# Tuning a nanobody against a nucleotidyltransferase domain

The target is a nucleotidyltransferase domain-containing protein from the Bacteroidota/Chlorobiota group, and the binder is a 121-residue nanobody. Nothing here has been tested at the bench: every structure and every change in binding is a model's prediction.

Target sequence: MDQAAVLEIVHRYAEAIREKFEFNRLFLFGSYAKGSFHEDSDIDIAVVFSDFDNALYMQWELMRLRRDLDIRIEPHPFRERDFEVSNPLVHEILQSGLEIKAEKVQH

Starting nanobody: QVQLQESGGGLVQAGGSLRLSCTYSGQISSIRSLGWFRQAPGKERETVATIFVRTGFTQYADAVKGRFTISRDNAKDTVYLEMNSLKPEDTAVYYCASYNIIGGRLLDPNWGQGTQVTVSS

A model of the two together, with the target as the first chain:
């Protein structure tokens, strides 16, 4: 599966999340963003929210939303205040990740 | 099919320190994240700290940030909560929890039985 096909899956996933939750930013990162992927690679997605109380339950909710899309999706929820470049994972996401912007639908 | 067992709770004076341990066993490769939660009498269970297994990324409740540290020891199949500068309001039963994927199926979060932490003034 090439990167363009994965990006289509990620856009559909972002739409599914937005139907239930407000989020600020969403990124594809990891092997699919870097081009080092293979058939069994996870589709790593960072989702940045203004706030939430329970990261375990937020990740669990995001995992439920992948069921009708692609089981390779691995969601990573962040609170905005924890999404800082001083964190090595956040630095990687900002350095090599692909941000999925909400676009105005003209269809 | 993941078993979680907490230990290390006890009575400590304000300003003191404790380290909690949560040993996990069973299908441990299915664990995606681990967390510490607490519940004081008459209150709802609240998040203390979480760690994502694959990335090592950690998040903390505001009330404990800078005082508590979550960490994981893969060789011992154990997640720790280092608690420093303890306050009476930290008194609670502390629970370890995980979420798991087994056979492609997402399971409800799994909980340990809890360990009591009591901080005296």
């Amino acid at each position: 599966m090439d990167q363009a096909a994965v990006l289509e899956i990620v856009h559909r996933y972002a739409e599914a999340i937005r139907e239930k939750f407000e989020f600020n930013r969403l990124f594809l990162f990891g092997s699919y963003a870097k081009g080092s992927f293979h058939e069994d690679s996870d589709i790593d997605i960072a989702v940045v929210f203004s706030d939430f109380d329970n990261a375990l339950y937020m990740q669990w909710e995001l995992m439920r939303l992948r069921r009708d899309l692609d089981i390779r999706i691995e969601p990573h929820p962040f609170r905005e205040r924890d999404f800082e470049v001083s964190n090595p994972l956040v630095h990687e996401i900002l350095q090599s990740g692909l941000e999925i912007k909400a676009e105005k639908v003209q269809h | 099919q993941v078993q979680l067992q907490e230990s290390g709770g006890g009575l400590v004076q304000a300003g003191g320190s404790l380290r909690l341990s949560c040993t996990y066993s069973g299908q441990i490769s299915s664990i995606r994240s681990l967390g510490w939660f607490r519940q004081a009498p008459g209150k709802e269970r609240e998040t203390v700290a979480t760690i994502f297994v694959r990335t090592g990324f950690t998040q903390y409740a505001d009330a404990v940030k800078g005082r508590f540290t979550i960490s994981r020891d893969n060789a011992k199949d154990t997640v720790y909560l280092e608690m420093n500068s303890l306050k009476p309001e930290d008194t609670a039963v502390y629970y370890c929890a995980s979420y798991n994927i087994i056979g492609g199926r997402l399971l409800d979060p799994n909980w340990g039985q809890g360990t009591q932490v009591t901080v005296s003034s």

Residues are numbered sequentially along each chain, not by an antibody scheme.

The nanobody's CDR3 lies along a target helix, where binder Tyr99, Ile101, Leu106 and Pro109 cover a largely hydrophobic surface of Leu56, Tyr57, Trp60 and Met63. CDR2 takes the neighboring patch, with Phe52 against target Ala55 and Pro77, and Phe57 against target Phe78, Asn87 and Leu89. The framework joins in, with Phe37 resting on target Asn54 and Leu56. Salt bridges tie binder Arg54 to target Asp42 and Asp44, and binder Asp62 to target Arg81.

Each mutant is built on, and compared with, the best design so far, called the incumbent.

## 1. Position 106

Proline goes in place of Leu106, a CDR3 residue lying against target Trp60, Met63 and Arg64. The result is a large predicted gain, and this mutant becomes the incumbent.

Proline touches the same residues, while the backbone of nearby Gly104 gains a hydrogen bond to target Arg66. Proline's ring restricts the backbone, so it may hold the loop in a shape that suits the helix.

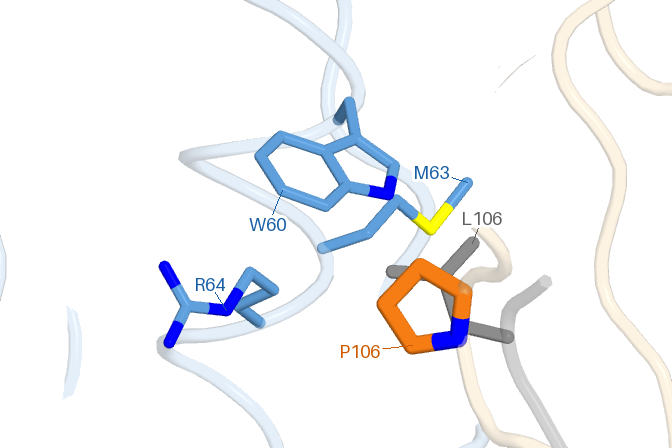
Proline (orange) in place of Leu106 (gray), with target Trp60, Met63 and Arg64 in blue. Throughout, dashed lines are the polar contacts of just the one model drawn; the text follows the consensus of the predictions, so the two can differ.

## 2. Position 52

Tyrosine in place of Phe52 adds a hydroxyl to a CDR2 ring that contacts target Ala55, Gln59 and Pro77. Predicted affinity is lower, so phenylalanine stays.

The tyrosine keeps Gln59 but leaves Ala55 and Pro77 for His76. Those small nonpolar side chains probably suit a ring with no polar tip.

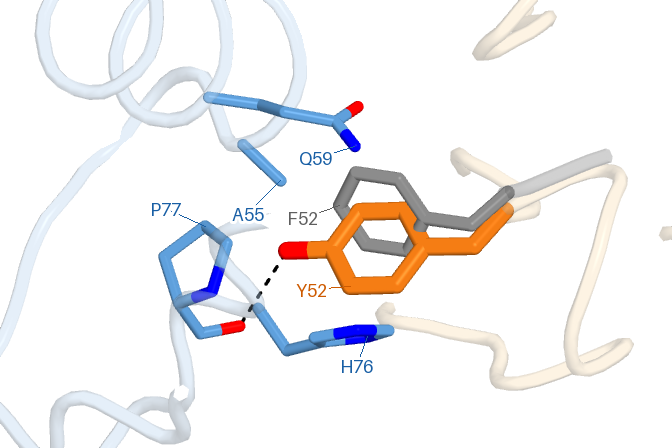
Tyrosine in place of Phe52, near target Ala55, Gln59, His76 and Pro77.

## 3. Positions 33, 54 and 57

This mutant has valine in place of Ser33, leucine in place of Arg54 and tyrosine in place of Phe57. The serine hydrogen-bonds to target Gln59, the arginine pairs with Asp42 and Asp44, and the phenylalanine sits on Phe78, Asn87 and Leu89. The mutant scores far below the incumbent.

The model cannot place it reliably. Valine and leucine cannot make the polar bonds of the residues they replace, a plausible cost, but the blame cannot be divided among the three mutations.

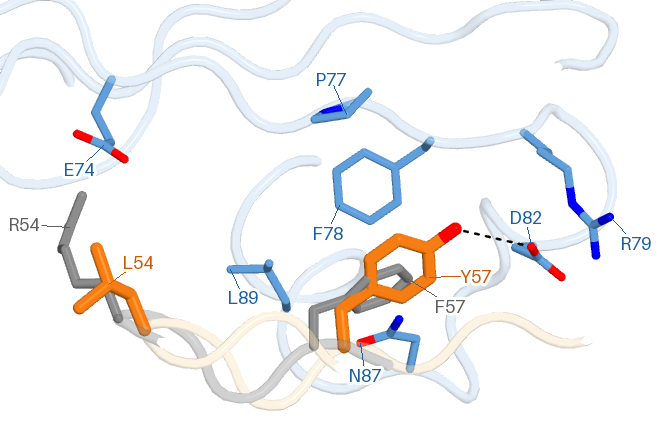
Tyrosine in place of Phe57 and leucine in place of Arg54, with target residues including Glu74, Phe78, Asn87 and Leu89.

## 4. Position 52

Here histidine stands in place of Phe52, the ring against target Ala55, Gln59 and Pro77. The mutation is predicted to be harmful and is dropped.

Histidine touches only target His76. Binder Arg32 gains a salt bridge to target Glu74, but binder Thr47 loses its hold on target Asp53. Like tyrosine, this more polar ring abandons Ala55 and Pro77, which suggests that the spot favors nonpolar packing.

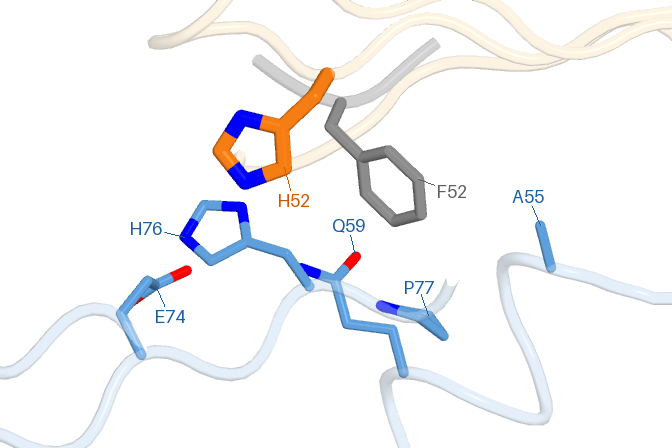
Histidine in place of Phe52, with target Ala55, Gln59, Glu74, His76 and Pro77.

## 5. Position 51

Leucine goes in place of Ile51, a CDR2 residue that only grazes target Leu56. The score is essentially level, and the incumbent stands.

Leucine makes no consistent contact with the target. A swap between similar side chains, away from the binding surface, probably has little to change.

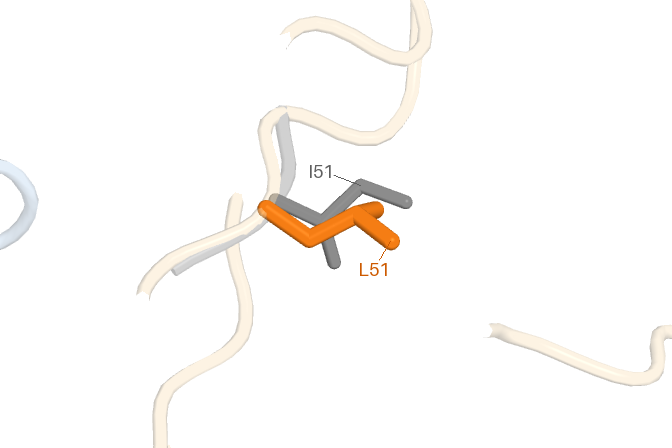
Leucine in place of Ile51, with no target residue near enough to be drawn.

## 6. Positions 35, 99 and 107

Three mutations come together: leucine in place of Gly35, histidine in place of Tyr99 and phenylalanine in place of Leu107. Gly35 lies just within reach of target Leu56, Tyr99 covers Leu56, Tyr57 and Trp60, and the backbone of Leu107 hydrogen-bonds to Trp60. The predicted loss is large.

No trustworthy complex emerges. Leucine may crowd the space that glycine left open, and histidine may be too polar for the helix face, but neither is tested alone.

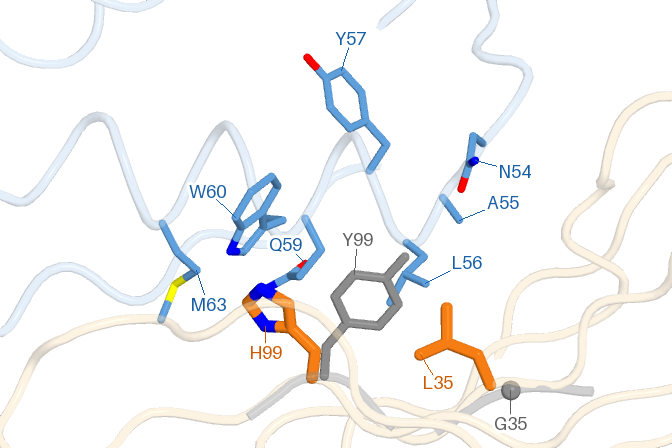
Histidine in place of Tyr99 and leucine in place of Gly35, beside target Leu56, Tyr57, Trp60 and their neighbors.

## 7. Positions 35, 57 and 106

This mutant puts valine in place of Gly35, near target Leu56, and isoleucine in place of Phe57, which rests on Phe78, Asn87 and Leu89. It also has serine in place of Pro106, which contacts Trp60, Met63 and Arg64. It is far inferior by the score.

Its position on the target is uncertain. Added bulk at 35, a missing aromatic ring and a looser CDR3 could each contribute.

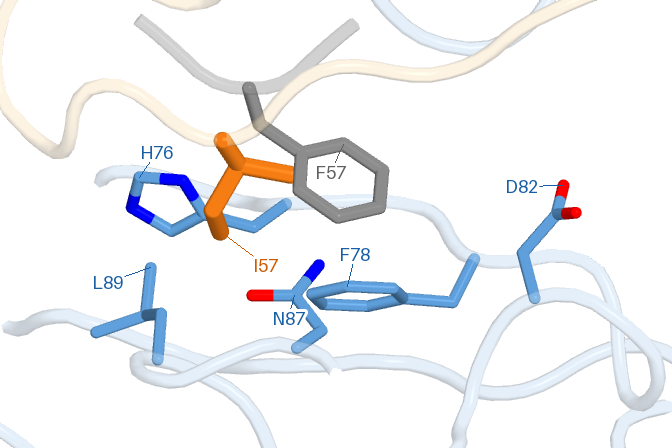
Isoleucine in place of Phe57, with target His76, Phe78, Asp82, Asn87 and Leu89.

## 8. Position 107

Isoleucine goes in place of Leu107, whose backbone hydrogen-bonds to target Trp60. Predicted affinity is higher, and the mutant takes over as incumbent, carrying Pro106 and Ile107.

The backbone bond remains. Elsewhere, binder Arg32 gains a salt bridge to target Glu74, and Ser33 loses its bond to target Gln59. Isoleucine branches close to the backbone and might steady the loop, though the local contacts do not explain the gain.

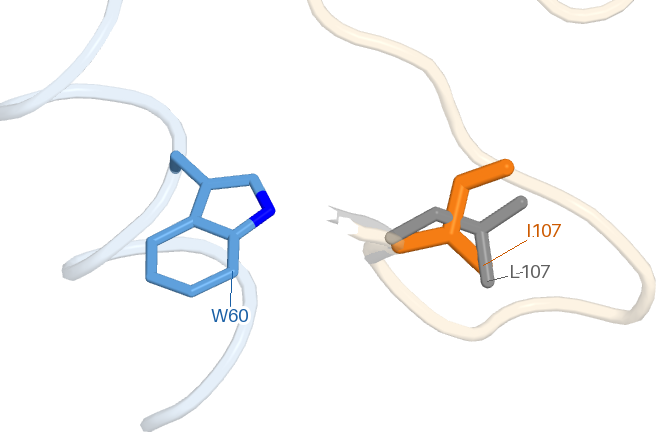
Isoleucine in place of Leu107, next to target Trp60.

## 9. Position 99

Phenylalanine in place of Tyr99 removes the hydroxyl from a ring lying on target Leu56, Tyr57 and Trp60. The mutant scores far below the incumbent and is set aside.

The ring keeps Leu56 and Trp60 but loses Tyr57. In the framework, Phe37 and Thr47 let go of target Asn54 and Asp53, while Asp62 gains a salt bridge to target Arg79. In this setting, the small change seems to shift how the whole nanobody sits.

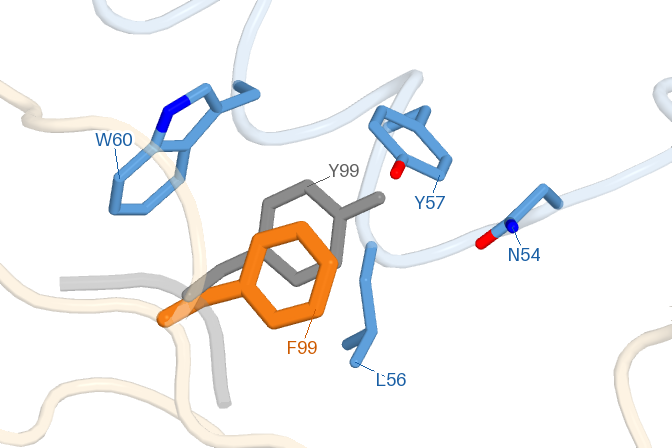
Phenylalanine in place of Tyr99, with target Asn54, Leu56, Tyr57 and Trp60.

## 10. Positions 99, 101 and 108

Phenylalanine in place of Tyr99 now comes with leucine in place of Ile101 and glutamate in place of Asp108. Tyr99 covers target Leu56, Tyr57 and Trp60, Ile101 touches Met63, and Asp108 only brushes Trp60. The combination is superior by the score, and all three mutations enter the incumbent.

Phe99 spans target Leu56, Gln59, Trp60 and Met63, and Leu101 stays on Met63. The longer Glu108 lies against Tyr57 and Trp60 and hydrogen-bonds to Tyr57. Binder Ser33 regains its bond to target Gln59, although Ile107 loses its bond to Trp60.

Since Phe99 alone is a predicted loss, one or both companions must matter. Glutamate may take over Tyr57 as the ring leaves it, but its share cannot be separated from leucine's.

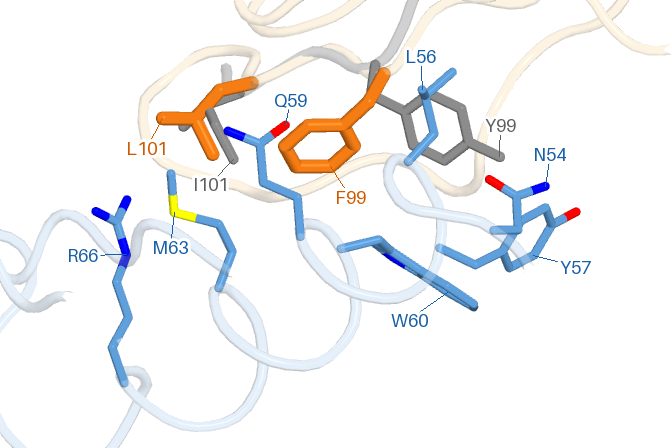
Phenylalanine in place of Tyr99 and leucine in place of Ile101, along target residues including Leu56, Tyr57, Trp60 and Met63.

## 11. Position 33

Phenylalanine goes in place of Ser33, a CDR1 residue that touches target Leu56 and hydrogen-bonds to target Gln59. Predicted affinity is much lower.

The ring contacts both residues but cannot make the hydrogen bond. Binder Thr50 comes off target Ala55 and Leu56, and Phe37 comes off Asn54. The likely reason is too much bulk in a tight spot.

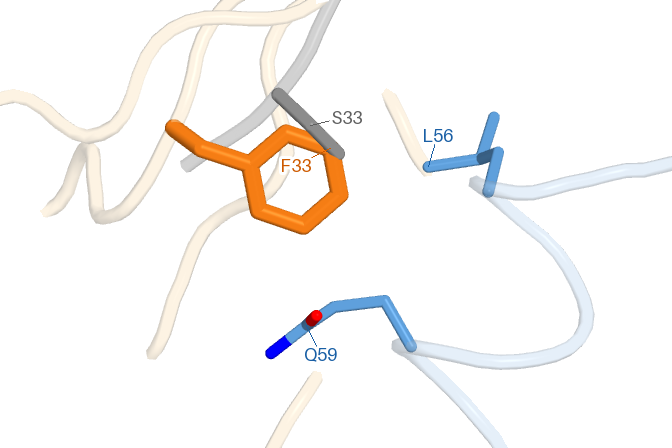
Phenylalanine in place of Ser33, by target Leu56 and Gln59.

## 12. Position 57

Tyrosine in place of Phe57 is now tried alone, at the ring resting on target Phe78, Asn87 and Leu89. It is predicted to be very harmful.

Tyrosine keeps the same neighbors, and the one contact lost is across the interface, the hydrogen bond from binder Glu108 to target Tyr57. Burying an unpaired hydroxyl could be costly, but the contacts hardly account for so large a drop.

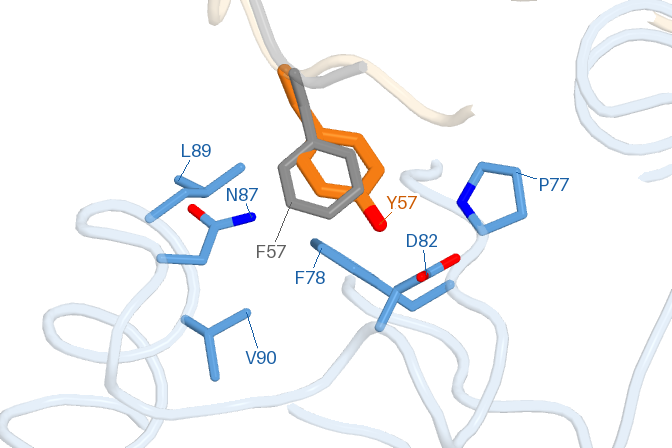
Tyrosine in place of Phe57, among target residues including Phe78, Asn87, Leu89 and Val90.

## 13. Positions 32, 52 and 97

This mutant has lysine in place of Arg32, tyrosine in place of Phe52 and asparagine in place of Ala97. The arginine pairs with target Glu74, the phenylalanine sits on Ala55 and Pro77, and the alanine scarcely reaches Leu56. Together they bring a large predicted loss.

Lysine keeps the salt bridge, and asparagine stays marginal. Tyrosine again leaves Ala55 and Pro77, this time hydrogen-bonding to Glu74. Binder Arg54 loses its salt bridge to target Asp42, and Glu108 loses target Tyr57. Tyrosine's earlier showing makes it a suspect, though perhaps not the only one.

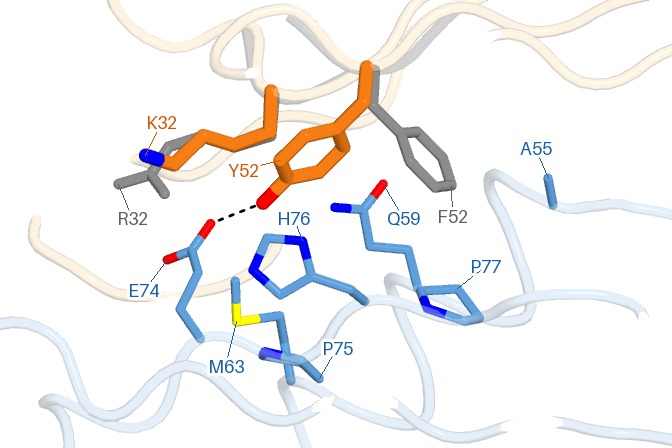
Tyrosine in place of Phe52 and lysine in place of Arg32, with target residues including Ala55, Glu74, His76 and Pro77.

## 14. Positions 52, 55 and 99

Isoleucine goes in place of Phe52, serine in place of Thr55 and tryptophan in place of Phe99. The old residues contact, respectively, target Ala55 and Pro77, target Leu89, and the helix face from Leu56 to Met63. The mutant is far inferior by the score.

The model settles on no dependable binding arrangement. Trimming two CDR2 side chains while enlarging a central CDR3 ring may spoil the fit on both patches.

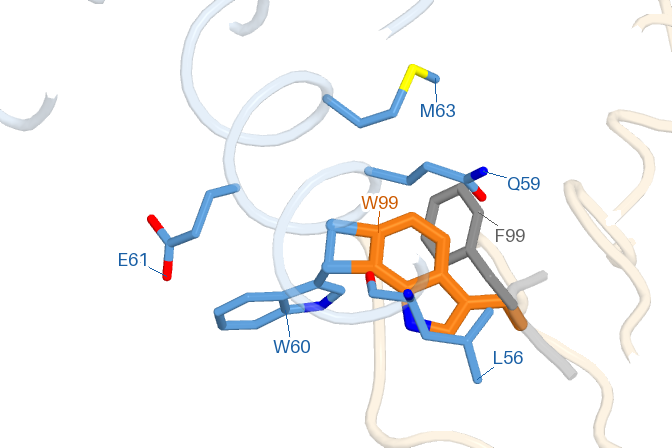
Tryptophan in place of Phe99, with target Leu56, Gln59, Trp60, Glu61 and Met63.

## 15. Position 98

Aspartate in place of Ser98 adds a charge at a CDR3 position with only a glancing contact to target Leu56. The mutation is predicted to be harmless, but with no clear gain it is not kept.

Aspartate is equally remote from the target, which probably explains the tolerance. Binder Leu101 slips off target Met63, while Arg32 adds contact with Glu74.

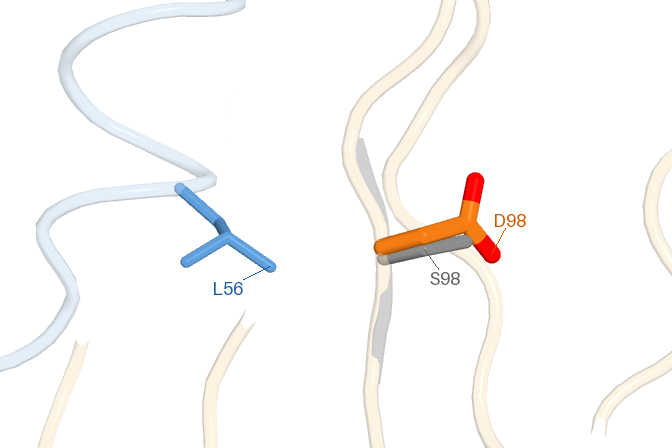
Aspartate in place of Ser98, near target Leu56.

## 16. Positions 99, 106 and 107

Here tyrosine stands in place of Phe99, alanine in place of Pro106 and serine in place of Ile107. Phe99 covers target Leu56, Gln59, Trp60 and Met63, Pro106 rests on Met63 and Arg64, and Ile107 skims Trp60. Predicted affinity falls far below the incumbent's.

Tyrosine keeps the ring's contacts, but alanine and serine hardly reach the helix. Binder Glu108 loses target Tyr57, and Pro109 loses Leu56. That would fit a loop loosened by removing proline and isoleucine, though no single cause is isolated.

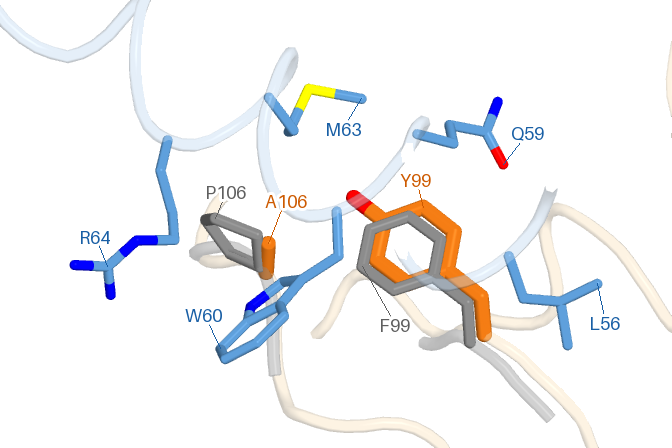
Tyrosine in place of Phe99 and alanine in place of Pro106, with target Leu56, Gln59, Trp60, Met63 and Arg64.

## 17. Position 55

Valine in place of Thr55 exchanges a hydroxyl for a methyl group on a CDR2 residue touching target Leu89. The score is about unchanged, so threonine remains.

Valine keeps Leu89, and both it and binder Phe52 now touch target His76. The two side chains have nearly the same shape, which may be what matters here.

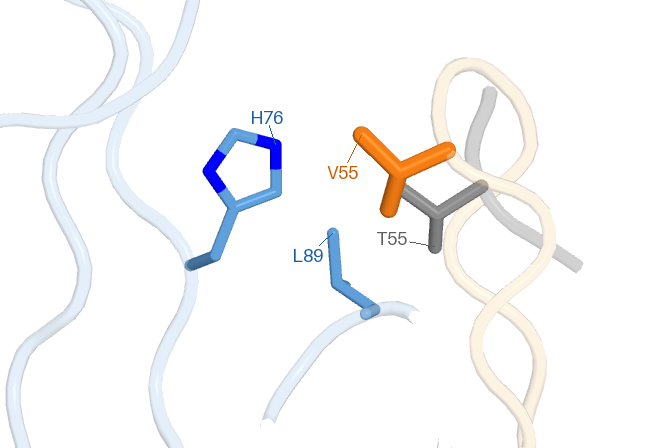
Valine in place of Thr55, with target His76 and Leu89.

## The resulting design

The best design is mutant 10. It scores far above the start, and its predicted interface is confident. All five of its mutations lie in CDR3: Phe99, Leu101, Pro106, Ile107 and Glu108.

Its sequence: QVQLQESGGGLVQAGGSLRLSCTYSGQISSIRSLGWFRQAPGKERETVATIFVRTGFTQYADAVKGRFTISRDNAKDTVYLEMNSLKPEDTAVYYCASFNLIGGRPIEPNWGQGTQVTVSS

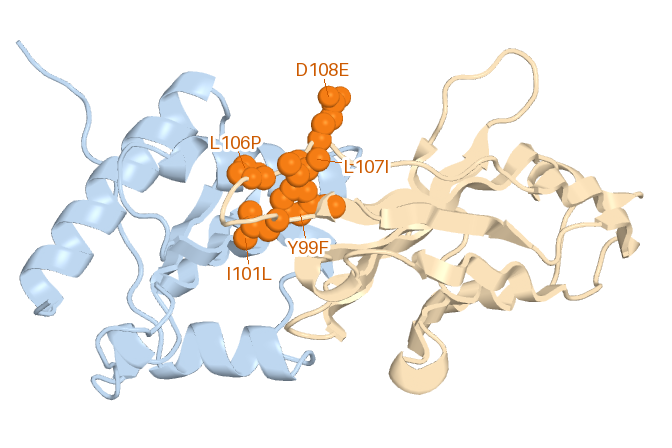
The whole complex, with the target in pale blue, the binder in pale orange and the mutated side chains as orange spheres.

## What this target wants

The predictions favor a firm, mostly hydrophobic CDR3 over target Leu56, Tyr57, Trp60 and Met63. Proline at binder position 106 is the largest gain from a single mutation, and isoleucine at 107 adds to it. Position 99 suits a six-membered aromatic ring, with phenylalanine favored only in the company of Leu101 and of Glu108, which reaches target Tyr57.

In CDR2, the model prefers phenylalanine at 52, against target Ala55 and Pro77, and at 57, against Phe78, Asn87 and Leu89. In CDR1, it favors the small Ser33, which can hydrogen-bond to target Gln59. The best design also pairs binder Arg32, Arg54 and Asp62 with opposite charges on the target, though none of these is mutated alone. Positions 51, 55 and 98 tolerate the changes tried without a predicted gain.

The changes to avoid, by these predictions, are polar rings at 52 or 57, a bulky side chain at 33, and removing the hydroxyl of Tyr99 on its own. Enlarging Gly35 or putting alanine or serine at 106 also looks risky, although that evidence comes only from combined mutations.